Designing a minibinder against a bacterial C1q domain

The target is a C1q domain-containing protein from Bacillaceae, possibly a single domain of a longer chain. Its site spans several β-strands and nearby loops, including the C-terminal tail. The binder, 84 residues long, meets it with a loop, a strand and helices.

Target sequence: MNQNVPANTFVKVLFQNEQFDLANEYNPATSIFMPKTKGVYSIIGTIGFFPNDPTLNYRARVEIRVNGNAAIAIDNDFFGPISFGNVVSVSTIVQLNAGDEVEIYAQSSIDGVLSPLEDGAHFEAARFPSPIK

Starting binder: SREDFDDEDEEFDPFQIVSVGPNNAKVHLLILVQGFFYWYNEYGPRAGRKALEEQEKTFRRLMPDDPEALAALDEIAAALRAIN

Predicted starting complex, target first:
Amino acid sequence: MNQNVPANTFVKVLFQNEQFDLANEYNPATSIFMPKTKGVYSIIGTIGFFPNDPTLNYRARVEIRVNGNAAIAIDNDFFGPISFGNVVSVSTIVQLNAGDEVEIYAQSSIDGVLSPLEDGAHFEAARFPSPIK
Amino acid sequence: SREDFDDEDEEFDPFQIVSVGPNNAKVHLLILVQGFFYWYNEYGPRAGRKALEEQEKTFRRLMPDDPEALAALDEIAAALRAIN
């Protein structure tokens, strides 16, 4: 299920094939993680990007956003002309409140597609076990 | 449900995880290391080991048919337990 990425346009990344979701905190239809519990979380987002024109240099970007508007973590990777896709990953450790909405956004400097390749596209959100309260 | 039940497990916030996309044991092992060191750095080696125990129980349950991942989990967990 490829997503088109127009040049210089942010798209919300869809991660829809759940492996597990122990506390039922992820909605695959919206691709939003919403913690039920305040805690310290590891958040990881990985995309596979495939340029429409493989002769171009380009920049691919992935962001973790919490509550819509501002990225709390980003990665920018720069690629030369490549006839195959590239994987871009971002991670952070962050304190979240119950009800926060976590999403992944992607952008590229050129037109391309996000591919949910078996090896390349994944999302993780994990609350560390913690000492009492 | 957990096989081993005691009072310390009931008072410790459980490990929670969402994983979407293809299985990636390396990412799960990275998370296990992160959880250990986060609490090790905040409250010392006992807190790190408690986080490790909770995460290890969960990942062993979730990866029953991946012997390479389970071997890597054993090696990493042993190395983390040895840190003072």
């Amino acid at each position: 299920m490829n997503q088109n990425v127009p040049a210089n346009t942010f798209v919300k990344v869809l991660f829809q094939n759940e492996q597990f979701d122990l506390a039922n905190e992820y909605n695959p239809a919206t691709s939003i993680f919403m913690p039920k519990t305040k805690g310290v979380y590891s958040i990881i987002g990985t995309i596979g990007f495939f340029p429409n024109d493989p002769t171009l240099n380009y920049r691919a970007r992935v962001e973790i956003r919490v509550n819509g508007n501002a990225a709390i973590a980003i990665d920018n990777d720069f690629f030369g002309p490549i006839s195959f896709g590239n994987v871009v990953s971002v991670s952070t450790i962050v304190q979240l409140n119950a009800g926060d909405e976590v999403e992944i956004y992607a952008q590229s400097s050129i037109d391309g597609v996000l591919s949910p390749l078996e090896d390349g596209a994944h999302f993780e959100a994990a609350r560390f076990p913690s000492p009492i309260k | 449900s957990r096989e081993d039940f005691d009072d310390e497990d009931e008072e410790f916030d459980p490990f929670q995880i969402v994983s979407v996309g293809p299985n990636n044991a390396k990412v799960h092992l990275l998370i296990l290391v992160q959880g250990f060191f986060y609490w090790y750095n905040e409250y010392g080696p006992r807190a790190g080991r408690k986080a490790l125990e909770e995460q290890e129980k969960t990942f062993r349950r979730l990866m029953p048919d991946d012997p390479e991942a389970l071997a890597a989990l054993d090696e990493i967990a042993a190395a983390l337990r040895a840190i003072n």

All structures and binding changes here are computed by a model that judges predicted interfaces; none is measured. Each mutant is made from, and compared with, the best design so far, called the reference. Edits are always to the binder.

1. The edit p.Gly21Met makes the design far less likely to bind, by the model. Gly21, just past the binder's strand, hydrogen-bonds through its backbone to target Asn17 and Gln19. The mutant cannot be placed reliably, so its contacts are unknown. This turn may need glycine's small size or backbone freedom.

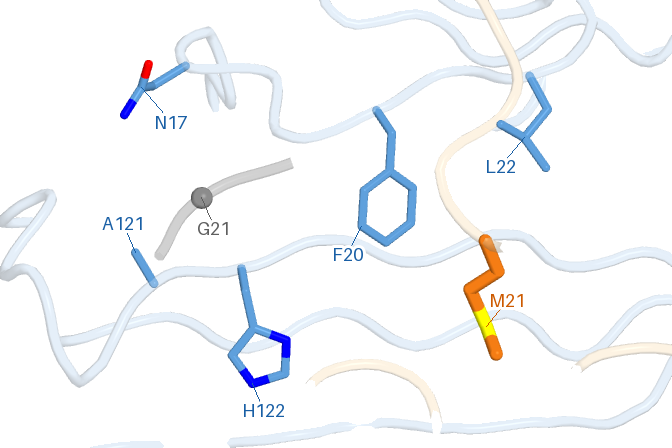
The p.Gly21Met mutant is laid onto the reference pose near target Asn17, Phe20 and His122, with the old side chain gray, the new one orange and target residues blue. The close-ups each come from a single predicted structure, whose polar contacts are dashed; the text counts only contacts that most of the models share.

2. With p.Gln55Arg, the modelled interaction gets much weaker. Gln55, in the binder's second helix, rests against target Pro129. Arginine only grazes target Ala126, Arg127 and Phe128, and binder Glu54 also leaves Pro129. A longer, positive side chain near the target's own arginine probably fits poorly.

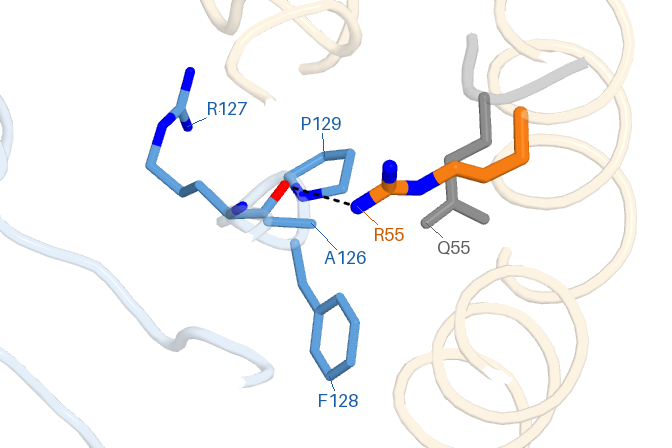
The edit p.Gln55Arg with target Ala126, Arg127, Phe128 and Pro129.

3. The edit p.Ile17Gln is expected to reduce affinity. Ile17, on the binder's strand, packs against target Phe20, Leu22 and Ala126. Glutamine keeps the backbone bond to Leu22 and adds a hydrogen bond to target Glu124, but loses the Leu22 packing. The new bond apparently does not repay putting an amide in a greasy patch.

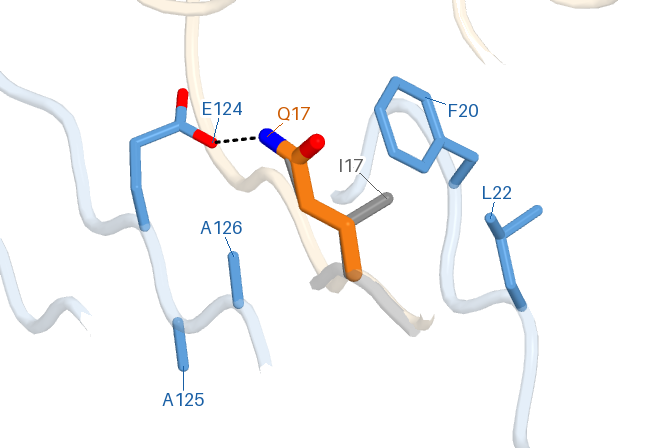
The edit p.Ile17Gln among target Phe20, Leu22, Glu124 and Ala126.

4. The edit p.Phe15Tyr is predicted to be harmless. In the loop before the binder's strand, either ring lies against target Ala126, Arg127 and Pro129. The hydroxyl seems to be accommodated without adding anything, and the reference stays.

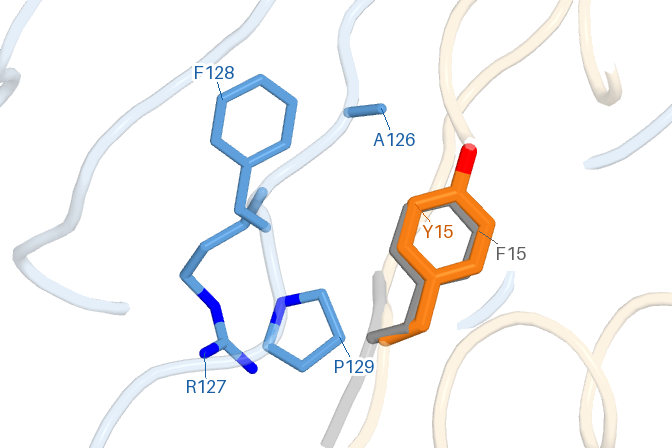
The edit p.Phe15Tyr beside target Ala126, Arg127 and Pro129.

5. Predicted binding is about the same after p.Asn23Leu. This binder loop residue trades contact with target Gln19 for contact with Phe20. Leucine suits an aromatic neighbour, but the exchange brings no evident gain and is not kept.

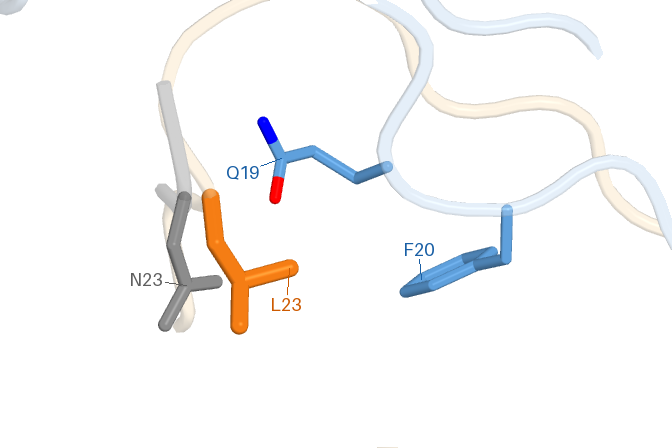
The edit p.Asn23Leu with target Gln19 and Phe20.

6. The edit p.Gln34Tyr is predicted to impair binding severely. From the binder's first helix, Gln34 hydrogen-bonds to target Ser42 and packs against Ile93 and Phe128. Tyrosine retains only the Phe128 contact. The rigid ring probably cannot follow the path by which a flexible amide reaches the serine.

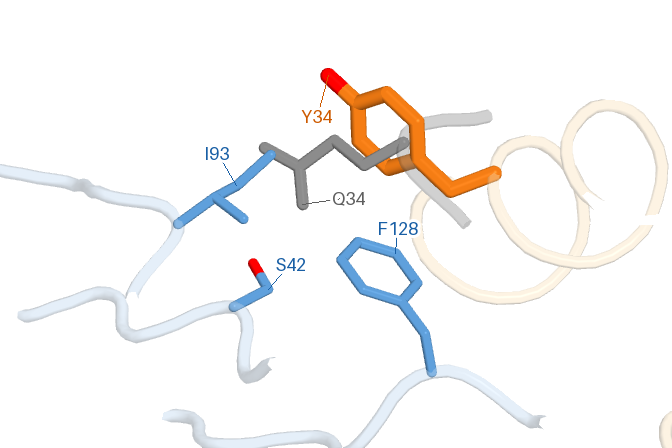
The edit p.Gln34Tyr with target Ser42, Ile93 and Phe128.

7. With p.Asp13Thr, the modelled interaction gets stronger. Asp13, in the binder loop running along the target's tail, pairs backbones with target Ser130 and makes a further hydrogen bond to it. Threonine preserves this arrangement and also bonds to the serine's backbone. Its hydroxyl can donate as well as accept a hydrogen bond, which may explain the gain. This mutant becomes the reference, and Thr13 is carried forward.

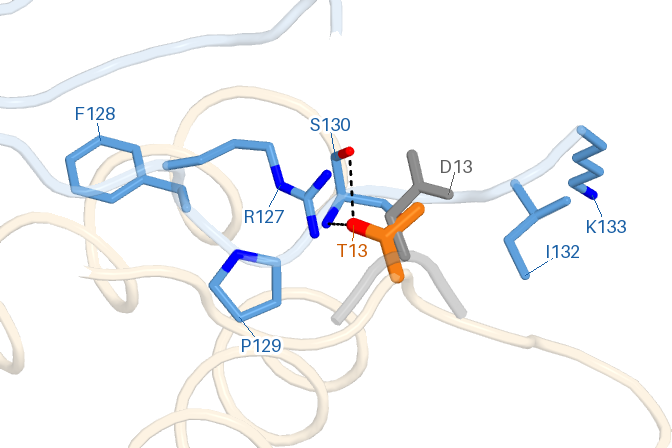
The edit p.Asp13Thr alongside target Pro129, Ser130 and Ile132.

8. The edit p.His28Thr leaves expected affinity essentially unchanged. His28, in the binder's first helix, leans on target Phe20, whereas threonine has no lasting target contact. Binder Met63 now meets Phe20, perhaps compensating. The reference keeps histidine.

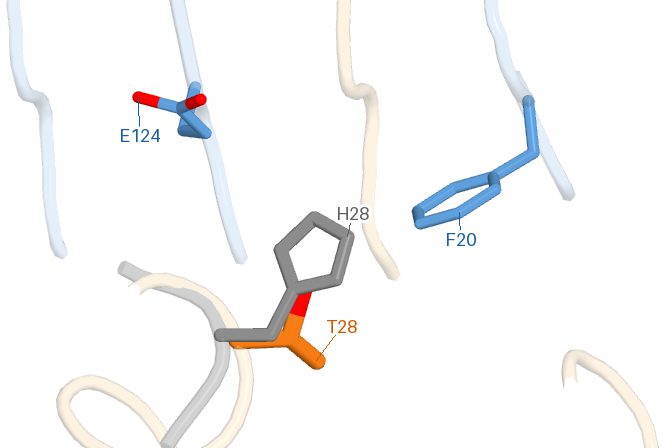
The edit p.His28Thr near target Phe20 and Glu124.

9. By the model, p.Ile31Phe makes the design much less likely to bind. Ile31 projects from the binder's first helix onto target Ile44, Glu124 and Ala126. Phenylalanine touches all of these and Ser42 too, so lost contacts are not the explanation. The ring may be the wrong shape for the space between helix and sheet.

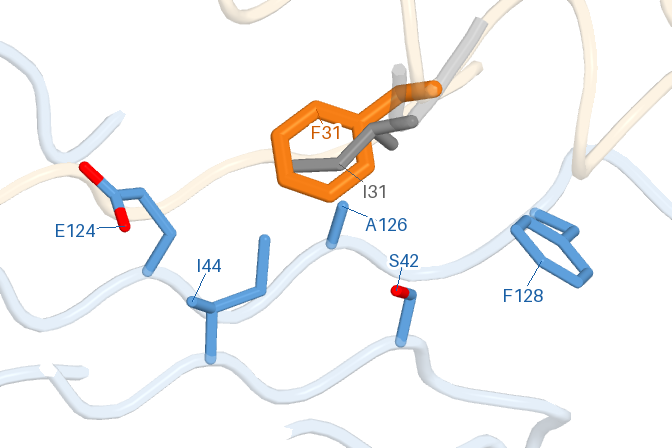
The edit p.Ile31Phe against target Ser42, Ile44, Glu124 and Ala126.

10. The charge reversal p.Glu11Lys is predicted to be neutral. This binder loop position loses its packing against target Ile132 but keeps the backbone bond to it, and binder Thr13 picks up the packing. The backbone seems to matter more than the charge here. The reference is unchanged.

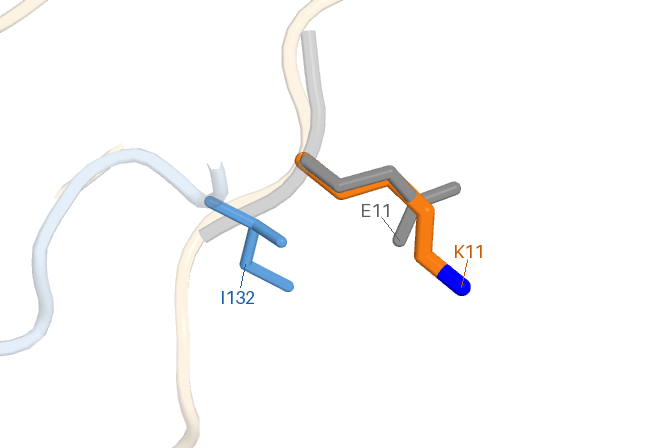
The edit p.Glu11Lys next to target Ile132.

11. The edit p.Val18Glu is expected to reduce affinity sharply. Val18, on the binder's strand, packs against target Asp21, Tyr26 and Phe33 and pairs backbones with Ala125. Glutamate keeps the pairing and bonds to the backbone of target Leu22 and Ala23, but sits close to the acidic Asp21 and Glu25. Repulsion between like charges probably outweighs the new bonds.

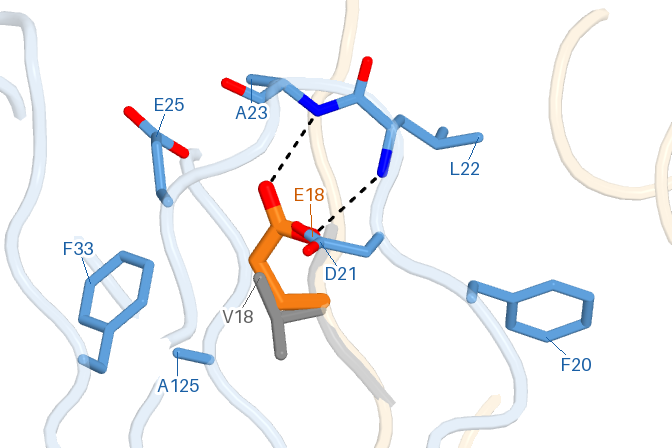
The edit p.Val18Glu among target Asp21, Leu22, Ala23, Glu25 and Phe33.

12. The modelled interaction hardly changes with p.Asn24Ser. In the reference, Asn24 at the start of the binder's first helix only brushes target His122 and Glu124, and serine makes no persistent contact. There seems to be little to lose, and asparagine stays.

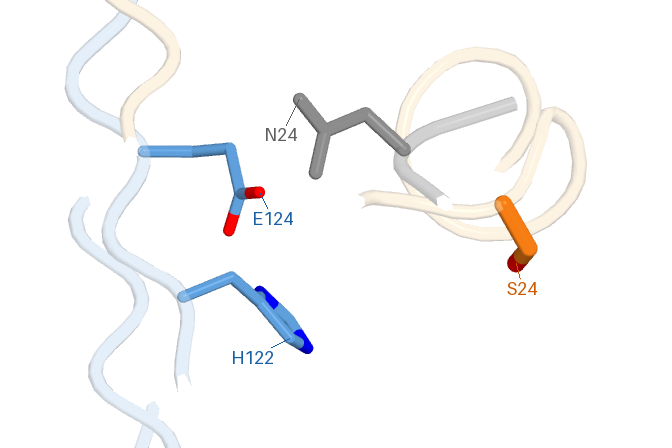
The edit p.Asn24Ser near target His122 and Glu124.

13. The edit p.Val18Ala is predicted to be harmless. Alanine gives up target Tyr26 but still touches Asp21 and Phe33 and keeps the backbone bond to Ala125. This suggests that glutamate's penalty at this strand position comes from its charge and length rather than from the missing valine. The reference retains Val18.

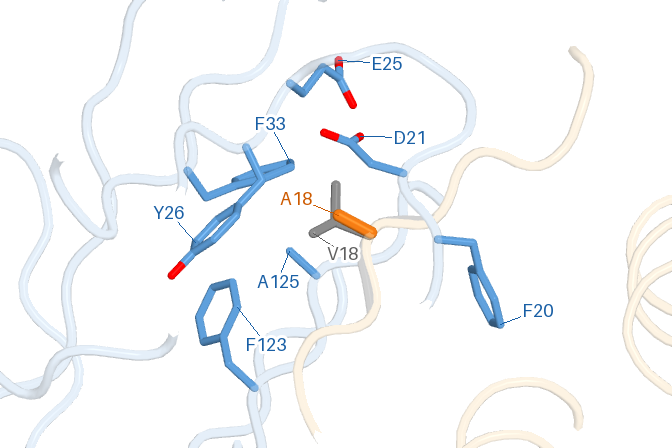
The edit p.Val18Ala with target Asp21, Tyr26, Phe33 and Ala125.

14. The edit p.Gly21Tyr is predicted to impair binding. In the current reference, Gly21 lies lightly against target Asn17, Ala121 and His122. Tyrosine packs against target Phe15, Asn17, Pro116 and His122 and bonds to the backbone of Gln16 and Asn17. These richer contacts do not explain the loss. As with methionine, a large side chain may strain the binder's turn.

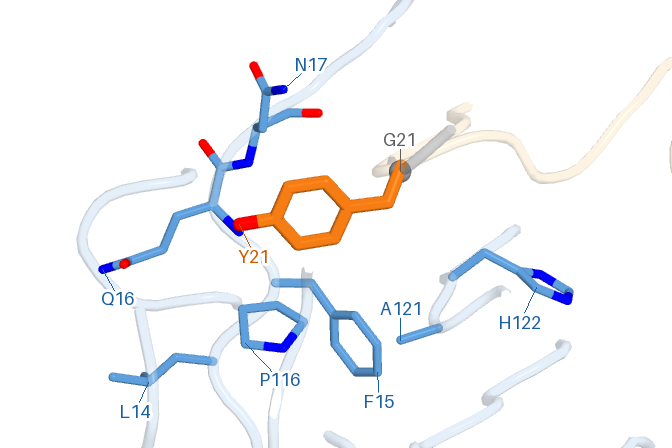
The edit p.Gly21Tyr among target Phe15, Gln16, Asn17, Pro116 and His122.

15. The modelled interaction gets weaker with p.Ile31Leu. Leucine keeps the binder helix's contact with target Ala126 but loses Ile44 and Glu124. It has isoleucine's size and hydrophobicity, yet branches one carbon farther out. Together with the phenylalanine mutant, this suggests that the position selects for shape.

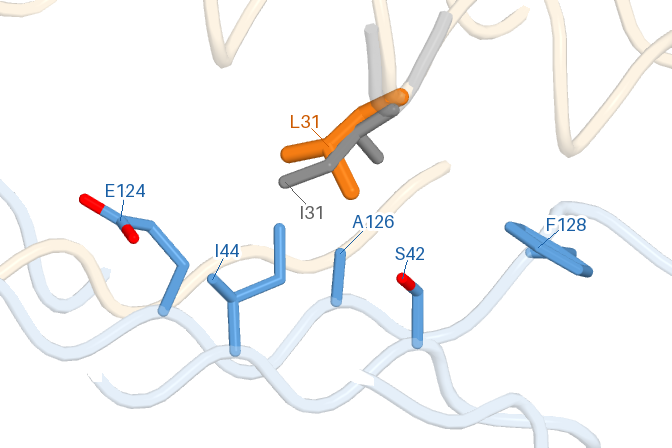
The edit p.Ile31Leu with target Ile44, Glu124 and Ala126.

16. The edit p.Ala51Val makes the design about as likely to bind as before, by the model. From the binder's second helix, either residue touches target Pro129. Binder Trp39 loses its packing there and Thr13 loses a hydrogen bond to target Ser130, so the added bulk may merely rearrange contacts. It is not adopted.

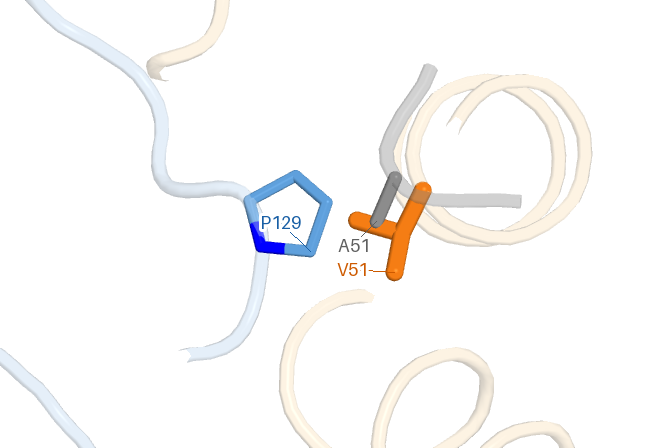
The edit p.Ala51Val beside target Pro129.

17. The edit p.Val27Ser is expected to enhance affinity. Val27, in the binder's first helix, lies against target His122 and Glu124. Serine leaves the histidine and hydrogen-bonds to Glu124, while binder Ser19 and Ile31 lose their contacts with that glutamate. A hydroxyl is plausibly a better neighbour for a carboxylate than valine's methyl groups are. This mutant becomes the reference.

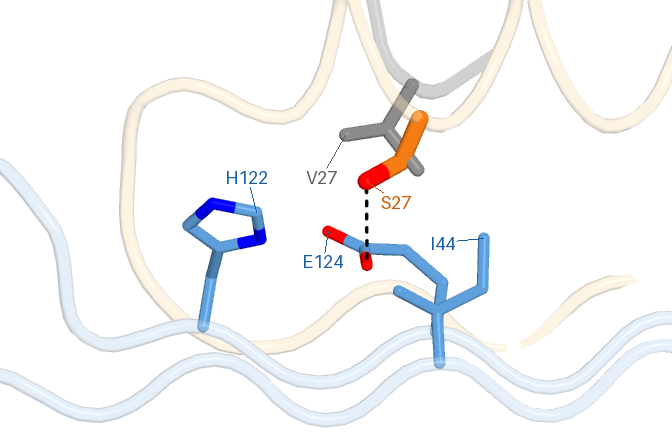
The edit p.Val27Ser with target Ile44, His122 and Glu124.

The best design overall is p.Asp13Thr/p.Val27Ser. Its interface is modelled with confidence, and it is predicted to bind much better than the starting binder.

Final binder: SREDFDDEDEEFTPFQIVSVGPNNAKSHLLILVQGFFYWYNEYGPRAGRKALEEQEKTFRRLMPDDPEALAALDEIAAALRAIN

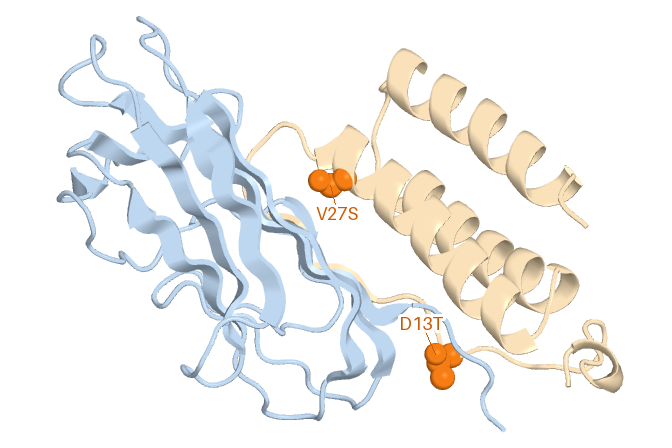
The whole final complex, with the target pale blue, the binder pale orange and the side chains changed by p.Asp13Thr/p.Val27Ser as orange spheres.

The predictions favor a binder whose strand, from Gln16 to Val20, pairs backbones with target Arg127, Ala125 and Phe123 on one side and Leu22, Phe20 and Gln19 on the other. Along it, they prefer hydrophobic isoleucine at 17, a small uncharged residue at 18 and glycine in the turn at 21. On the binder's helices, they favor isoleucine at 31 against target Ile44 and Ala126, glutamine at 34 reaching Ser42, and glutamine at 55 beside Pro129. Binder Phe12, Val20, Tyr38 and Trp39 also pack against the target, but are untested.

Both predicted gains come from small hydroxyl side chains facing polar partners: binder Thr13 at target Ser130, and binder Ser27 at target Glu124. Binder positions 11, 15, 23, 24, 28 and 51 tolerate the substitutions tried. The predictions argue against an acid near target Asp21 and Glu25, glutamine at binder position 17, arginine at 55, bulk at 21, leucine at 31, and aromatic rings at 31 or 34, even where such edits add contacts.